# Reading a nanobody interface with a Tr-type G domain, variant by variant

An arginine projected from a helix of the target, offering a binder both a positive charge and a long stem to pack against. Beside it lay a loop with accessible backbone groups and a second helix bearing polar and hydrophobic side chains. The target was a Tr-type G domain-containing protein from Bacteria candidate phyla, possibly a single domain of it, and the binder was a nanobody.

Target sequence: MPAKKIVLIIDASVGLTRDDLDMLHSLEEHQKNIIVVANKVDKIKPAKYQEQLKAIKELIGVHQIIPFSAKDKIGDVELLKEIL

Starting nanobody: EVQLVESGGGLVKPGGSLRLSCAASGFTFSDYMMAWFRQAPGKEREFVSAIITDGLPLYARSVKGRFTISRDNAKNSLYLQMNSLRAEDTAVYYCAAGEPGRIITAISRMLYWGQGTLVTVSS

The predicted pose of the binder on its target:
Amino acid sequence: MPAKKIVLIIDASVGLTRDDLDMLHSLEEHQKNIIVVANKVDKIKPAKYQEQLKAIKELIGVHQIIPFSAKDKIGDVELLKEIL
Amino acid sequence: EVQLVESGGGLVKPGGSLRLSCAASGFTFSDYMMAWFRQAPGKEREFVSAIITDGLPLYARSVKGRFTISRDNAKNSLYLQMNSLRAEDTAVYYCAAGEPGRIITAISRMLYWGQGTLVTVSS
């Protein structure tokens, strides 16, 4: 059976909180498979989108990241594909 | 009024070490996430390291384990100890201050920038 992934949701429009980092580091210490949902990407100005996502990817490290917006229906198919 | 002034750059051989400093004035230093960025010739400016207000360091993957960021809030100073330097570390290094209360290292989210200090790693 494929290993289950743990989903960590962050607000991509404003960046990570300290709690987000603590949770990420705790999950890494316990060697969990992590997928990061970068939520609210519809709130990022289009001209800044790639830069802001790149900066978040740098902070997340090697974990998979899915840009997501429930409002604009971004990332829902991609997320379902990854969680089964 | 707000100033970030970098120093400590220079020429060093591969495998060598340098320590960069950034002196800050004109704002409440301890309230800000502080960061180092670098820009190599012909490349975009890129994130190197940051240190948040409670002292937690963050590193780009390319420098983790070789560079150490630190801050001294009493001296309004930010530091970057660079060890095991490589040719690809050659760049102008910039001190920057990020938006209080958020952890995001995007260039467009930095509020204040220094003028940069040149680091050259060459045999």

Every structure and outcome here came from computer prediction, and none was measured in an experiment. Residues are numbered sequentially along each chain, without an antibody numbering scheme.

In the starting model, the nanobody's CDR2 gathered around that arginine, target Arg18. Its CDR3 ran from the target loop at Val14 to Leu16 across to the helix carrying Lys48, Glu51 and Gln52, while framework residues Phe47 and Arg61 met target Glu58. Each variant was built on, and compared with, the best design so far, called the incumbent.

## Variant 1: Arg102Phe/Thr105Met

Arg102Phe/Thr105Met sharply decreased predicted affinity. In the incumbent's CDR3, Arg102 had rested against target Val14, and Thr105 had only grazed target Ala55 and Leu59. The variant could not be placed reliably, so there were no new contacts to inspect. Losing a flexible, charged side chain or adding bulk near the helix could each have been responsible.

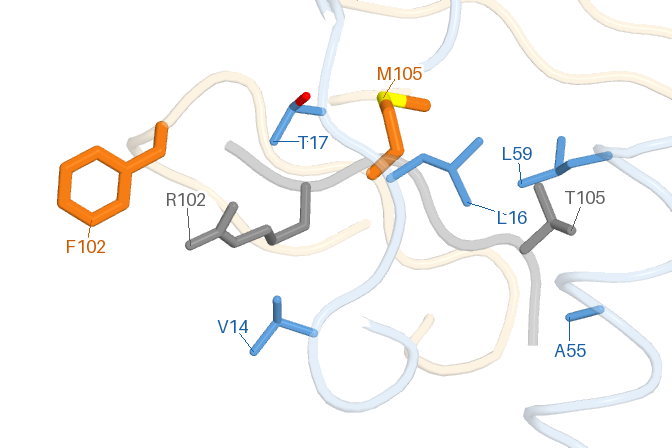
Arg102Phe/Thr105Met laid onto the earlier design's pose, with old side chains gray, new ones orange, and target Val14, Leu16, Thr17, Ala55 and Leu59 blue. The close-ups each come from a single predicted structure, whose polar contacts are dashed; the description keeps to bonds found in a majority of the models.

## Variant 2: Thr105Val

With Thr105Val, predicted affinity was essentially unchanged. Valine resembles threonine in shape but has a methyl in place of the hydroxyl, and it settled more closely against target Ala55 and Leu59. Binder Phe47 also gained contact with target Leu59, and binder Leu58 with target Leu21, while binder Arg61 lost its backbone hydrogen bond to target Glu58. Gains and losses may have offset each other, and the starting design remained the incumbent.

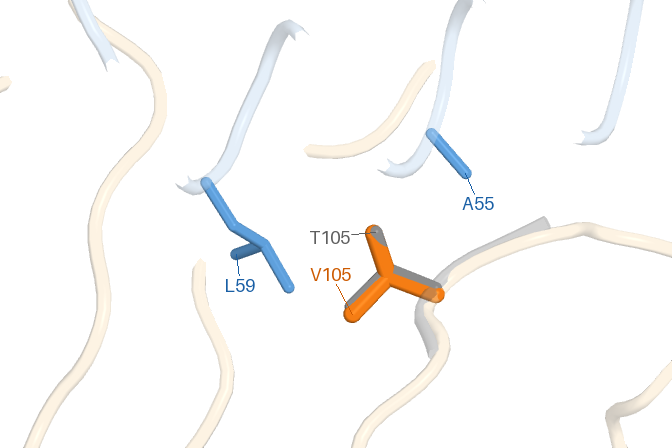
Thr105Val beside target Ala55 and Leu59.

## Variant 3: Ile103Val/Ser108Asn

A large decrease in predicted affinity followed Ile103Val/Ser108Asn. In CDR3, Ile103 had paired its backbone with that of target Leu16 and nestled against Leu16 and Leu21. Binder Ser108 had touched target Lys48 and hydrogen-bonded to Glu51 through both backbone and side chain.

No dependable model of the complex emerged. The shorter valine may have left a gap, or asparagine may have disturbed the bonds to Glu51, but the two effects could not be separated.

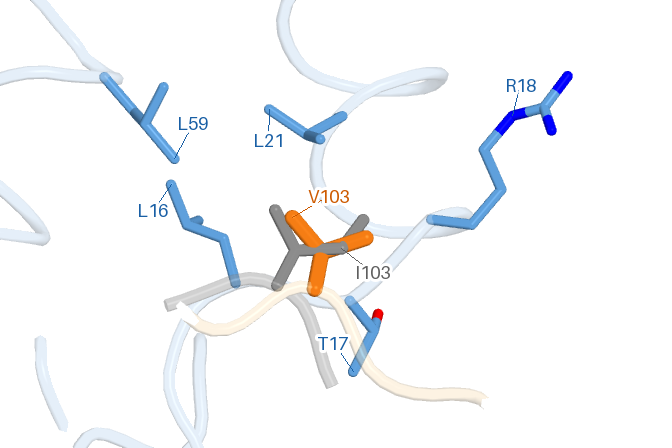
Ile103Val among target Leu16, Thr17, Arg18, Leu21 and Leu59.

## Variant 4: Ile52Leu/Ile104Asn

Ile52Leu/Ile104Asn greatly increased predicted affinity, and this variant became the incumbent. In CDR3, Ile104 had simply lain against target Gly15 and Gln52. Asn104 kept the Gly15 contact and formed hydrogen bonds to Gln52 and the backbone of target Val14. In CDR2, Ile52 had pressed on target Arg18, whereas Leu52 only brushed Arg18 and Leu21. Elsewhere, binder Ile103 reached Arg18 and binder Ala106 reached Gln52, while binder Ile107 gave up its backbone hydrogen bond to target Glu51.

An amide can donate and accept hydrogen bonds, so asparagine plausibly suited this polar spot better than a hydrocarbon did. Neither substitution was tried alone, however, so the credit belonged to the pair, and both were carried forward.

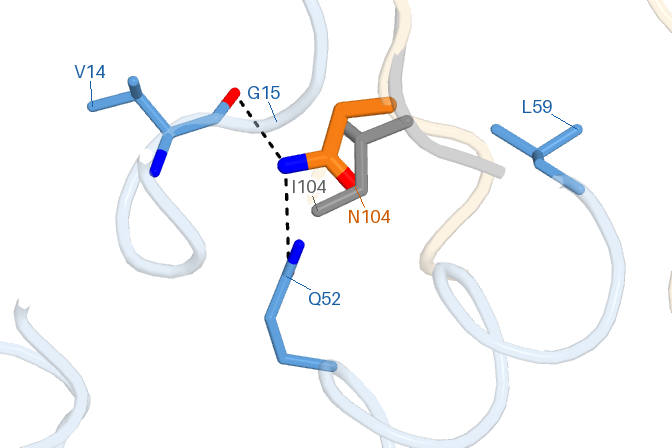
Ile104Asn with target Val14, Gly15, Gln52 and Leu59.

## Variant 5: Leu58Asp/Ile103Leu

Predicted affinity decreased steeply with Leu58Asp/Ile103Leu. Leu58, in CDR2, had contacted target Leu59, while binder Ile103 had fitted among target Leu16, Arg18 and Leu21. The variant's position on the target was too uncertain to interpret. A carboxylate is generally costly beside hydrophobic surface, and leucine branches at a different carbon from isoleucine, so either substitution could have spoiled the fit.

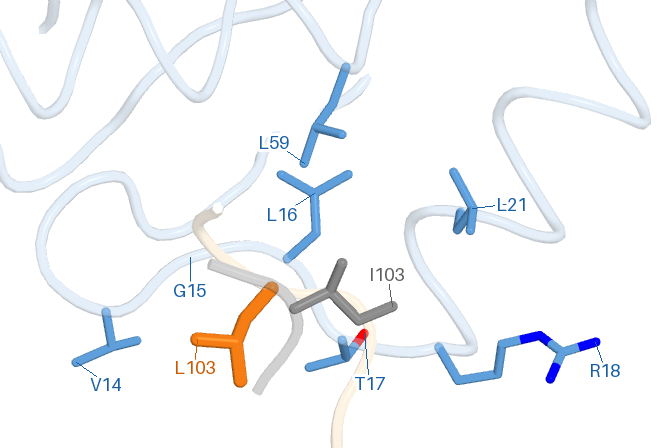
Ile103Leu laid onto the earlier design's pose, near target Val14 to Arg18, Leu21 and Leu59.

## Variant 6: Asp54Glu

Asp54Glu decreased predicted affinity. Asp54, in CDR2, had formed a salt bridge with target Arg18, and Glu54 formed one too, so the contacts did not explain the loss. One possibility is that the extra methylene made the bridge less comfortable or added flexibility that had to be surrendered on binding. Conserving the charge was not enough.

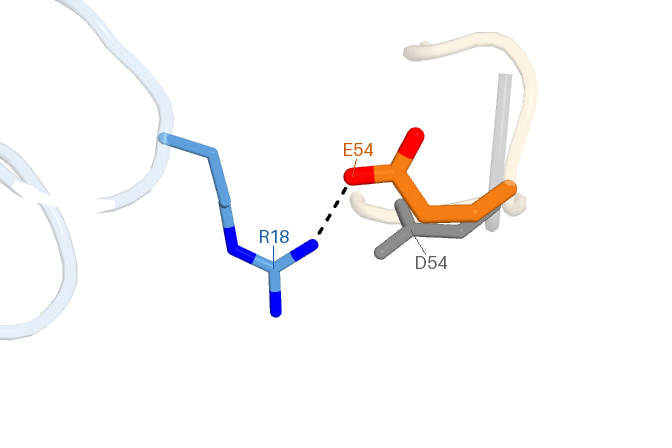
Asp54Glu next to target Arg18.

## Variant 7: Asp54Glu/Ile107Tyr

The combination Asp54Glu/Ile107Tyr also brought a decrease in predicted affinity. Glu54 retained the salt bridge and additionally leaned against target Arg18. In CDR3, Ile107 had scarcely reached target Glu51, whereas Tyr107 lay against it and made a backbone hydrogen bond to it. These added contacts evidently did not make up for the glutamate, a reminder that a busier interface need not be a better one.

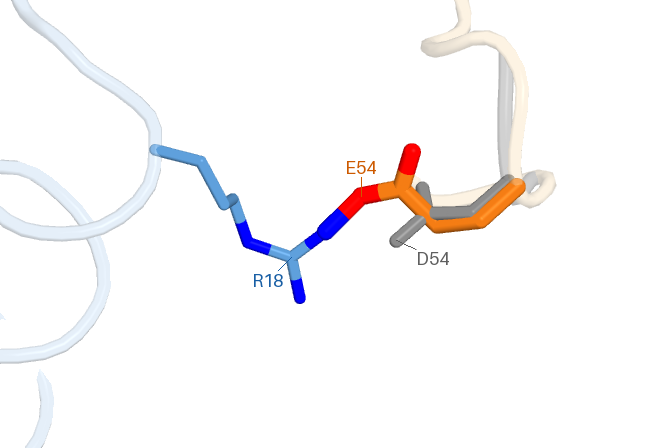
The Asp54Glu substitution of this pair, with target Arg18.

## Variant 8: Thr105Val

On the incumbent carrying Leu52 and Asn104, Thr105Val increased predicted affinity and was kept. Valine again turned a glancing approach to target Ala55 and Leu59 into close packing, a sensible match for two nonpolar side chains. Binder Arg61 again lost its backbone hydrogen bond to target Glu58, and binder Ala106 lost contact with target Gln52.

The same substitution had been neutral in variant 2, and its own contacts did not account for the difference. Perhaps the neighbouring Asn104 held CDR3 in a position where the packing counted for more. A neutral substitution can be worth revisiting once its surroundings have changed.

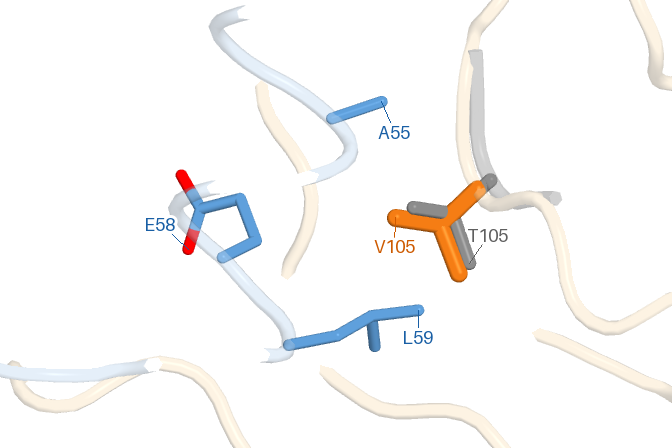
Thr105Val facing target Ala55, Glu58 and Leu59.

## Variant 9: Asp54Asn/Ser108Pro

Asp54Asn/Ser108Pro caused a large decrease in predicted affinity and yielded no trustworthy arrangement of the two chains. Asparagine removed the charge that binder Asp54 had offered target Arg18. Proline lacks both the hydroxyl and the backbone NH of serine, so it probably could not reproduce the hydrogen bonds from binder Ser108 to target Glu51. How much each substitution contributed remained unknown.

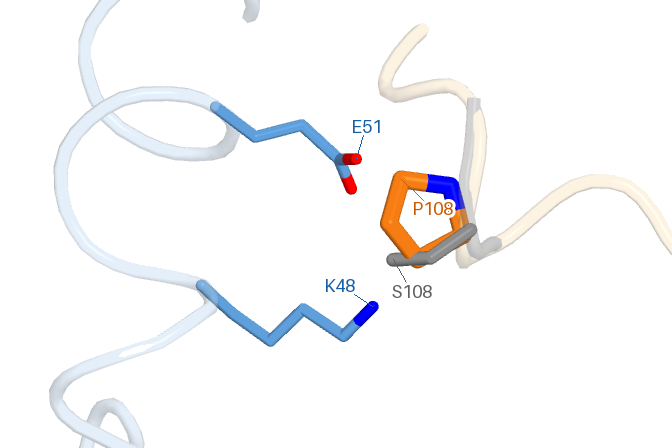
Ser108Pro laid onto the earlier design's pose, beside target Lys48 and Glu51.

## Variant 10: Asp54Trp/Ile103Leu

For Asp54Trp/Ile103Leu, predicted affinity decreased greatly. Tryptophan put a bulky, neutral ring in place of the salt bridge to target Arg18, and leucine reshaped the side chain that had fitted against target Leu16, Arg18 and Leu21. The prediction settled on no convincing complex. Both variants containing Ile103Leu had now fared badly, which cast suspicion on it, although each also carried a drastic second substitution.

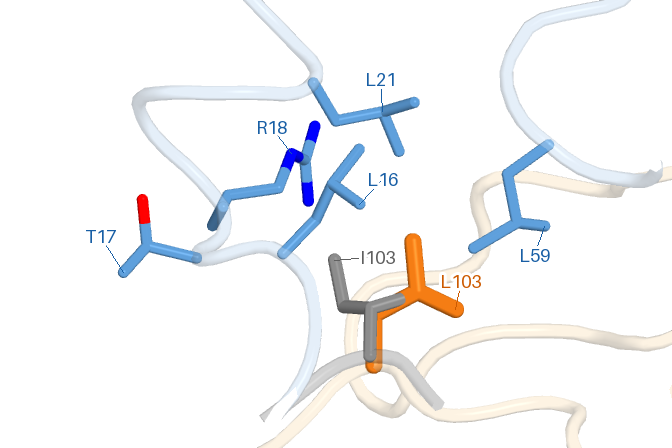
Ile103Leu laid onto the earlier design's pose, among target Leu16, Thr17, Arg18, Leu21 and Leu59.

## Variant 11: Val105Met

Predicted affinity decreased with Val105Met. Binder Val105 had covered both Ala55 and Leu59 on the target helix, but methionine engaged only Leu59. Since both side chains are hydrophobic, shape was the likelier issue: compact, branched valine seemed to fit this patch better than a long, flexible chain.

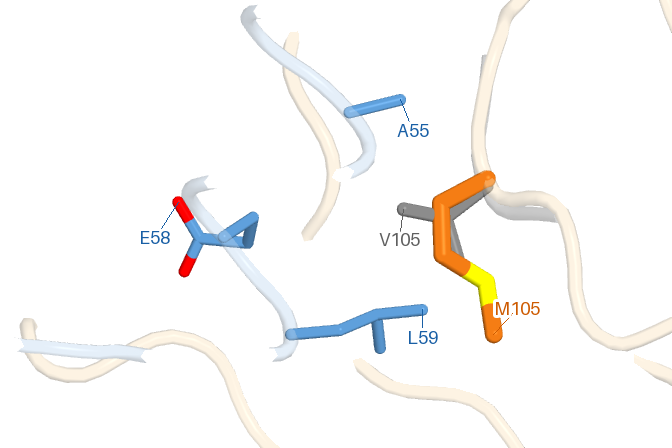
Val105Met alongside target Ala55, Glu58 and Leu59.

## Variant 12: Ile103Ser

Ile103Ser alone produced a steep decrease in predicted affinity, and the nanobody could no longer be positioned with confidence. Small, polar serine presumably could not replace isoleucine's packing against target Leu16, Leu21 and Arg18. Serine could in principle still make the backbone hydrogen bond to Leu16, which suggested that the hydrophobic side chain helped hold this stretch of CDR3 in place.

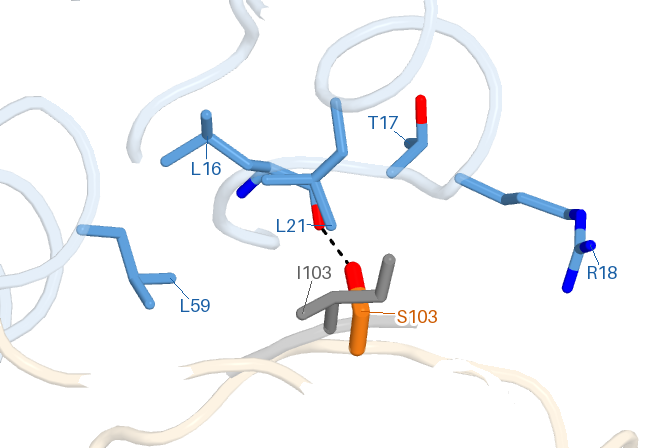
Ile103Ser with target Leu16, Thr17, Arg18, Leu21 and Leu59.

## Variant 13: Leu56Phe

Leu56Phe left predicted affinity about level, so the incumbent stayed. Leu56, in CDR2, had lain along target Arg18. Phenylalanine preserved that contact and extended to target His25. There appeared to be room for a ring here, but no clear reward for it.

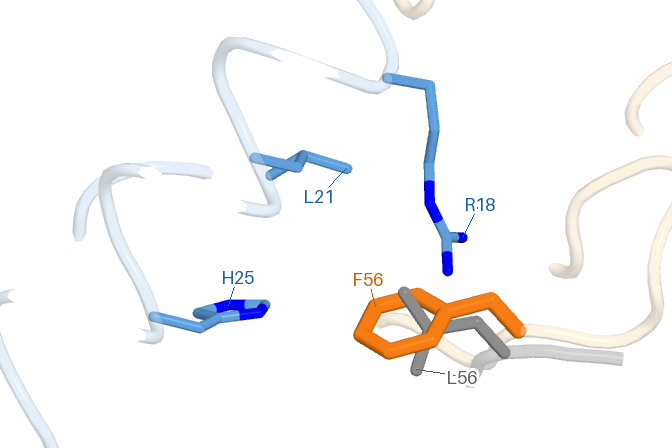
Leu56Phe near target Arg18, Leu21 and His25.

## Variant 14: Asp54Tyr

With Asp54Tyr, predicted affinity decreased sharply. Tyrosine still touched target Arg18, but the salt bridge was gone, and binder Ile103 lost its own contact with that arginine. Glutamate, which kept the bridge, had cost less in variant 6. Together these results implied that position 54 needed a negative charge first and aspartate's short reach second.

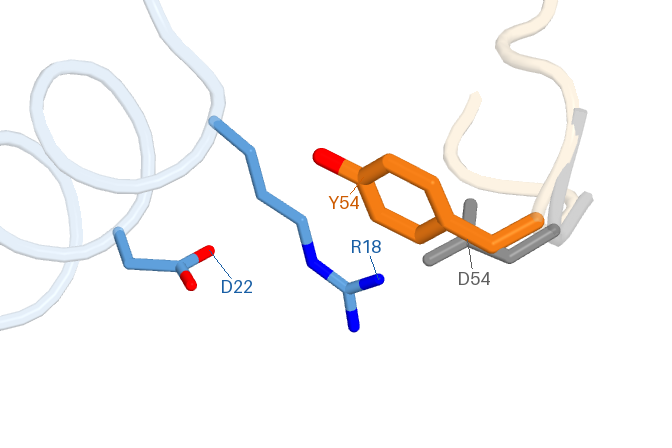
Asp54Tyr beside target Arg18 and Asp22.

## Variant 15: Leu56Lys

Predicted affinity held steady with Leu56Lys, which was not carried forward. Like leucine, lysine lay against target Arg18, and it also contacted target Leu21 and hydrogen-bonded to His25. Its hydrocarbon stem may have stood in for leucine, with any gain offset by placing a positive charge near the arginine. Aliphatic, aromatic and basic side chains had all performed similarly here.

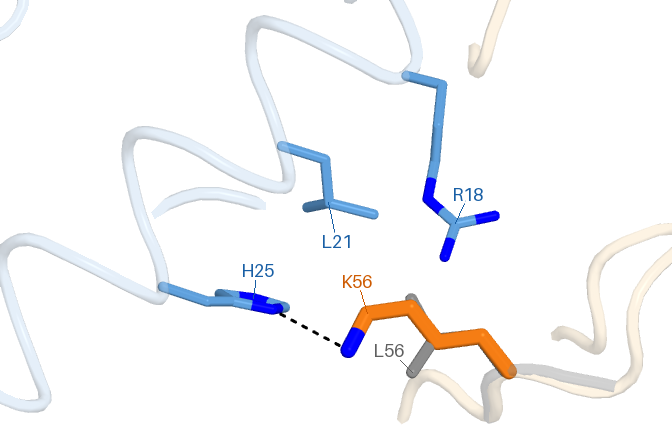
Leu56Lys with target Arg18, Leu21 and His25.

## Variant 16: Arg102Gly

Arg102Gly led to a large decrease in predicted affinity. In the incumbent, Arg102 lay across target Val14 and Thr17 and hydrogen-bonded to the backbone of Gly15, whereas glycine made no lasting contact. Its neighbours were affected too: binder Ile103 lost its backbone pairing with target Leu16, and binder Asn104 lost its hold on Val14 and Gly15.

New contacts from binder Leu58, Arg61 and Ile103 to target Leu59, Gly61 and Thr17, respectively, did not compensate. The missing side chain, perhaps together with glycine's flexibility, seemed to loosen CDR3 from the target loop.

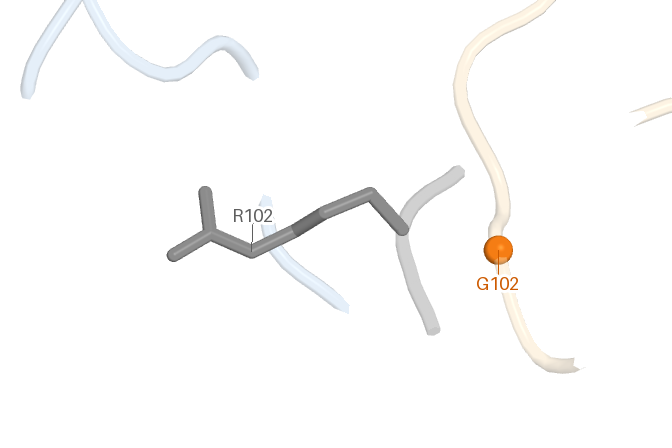
Arg102Gly, with the old binder laid onto the new pose and no target residue close enough to be drawn.

## The best design

The best design was variant 8, which carried Ile52Leu/Ile104Asn/Thr105Val. Its predicted affinity was far above that of the start, and its interface was modelled with moderate confidence.

Final nanobody: EVQLVESGGGLVKPGGSLRLSCAASGFTFSDYMMAWFRQAPGKEREFVSAILTDGLPLYARSVKGRFTISRDNAKNSLYLQMNSLRAEDTAVYYCAAGEPGRINVAISRMLYWGQGTLVTVSS

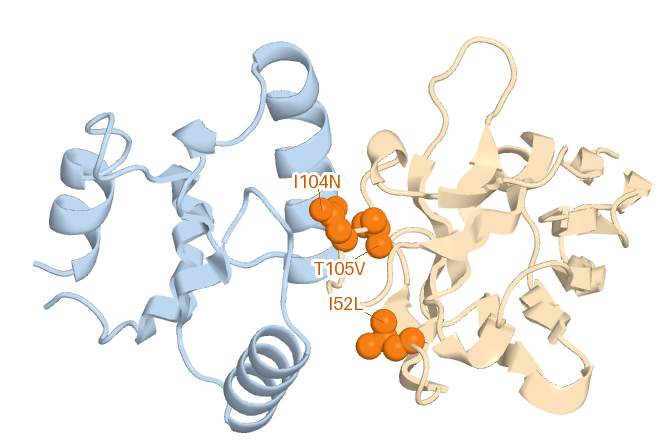
The whole final complex, with the target pale blue, the binder pale orange, and the side chains of Leu52, Asn104 and Val105 as orange spheres.

## What this target wants from a binder

The predictions favored a CDR3 that followed the backbone of the target loop. Binder Arg102 supplied reach and a hydrogen bond to target Gly15, and binder Ile103 supplied hydrophobic bulk against target Leu16 and Leu21. Binder Asn104 offered an amide to target Val14 and Gln52, although its benefit was seen only together with Leu52.

Along the helices, the predictions favored a short acid at binder position 54 for target Arg18 and a compact hydrophobic side chain at 105 for target Ala55 and Leu59. The best design also retained small, polar Ser108 against target Glu51 and nonpolar Leu58 against target Leu21, though neither was varied alone. Binder position 56 tolerated varied chemistry.

The substitutions to avoid, on this computed evidence, were those that lengthened or neutralized Asp54, stripped the side chain from Arg102, made position 103 small and polar, or put a long side chain at 105.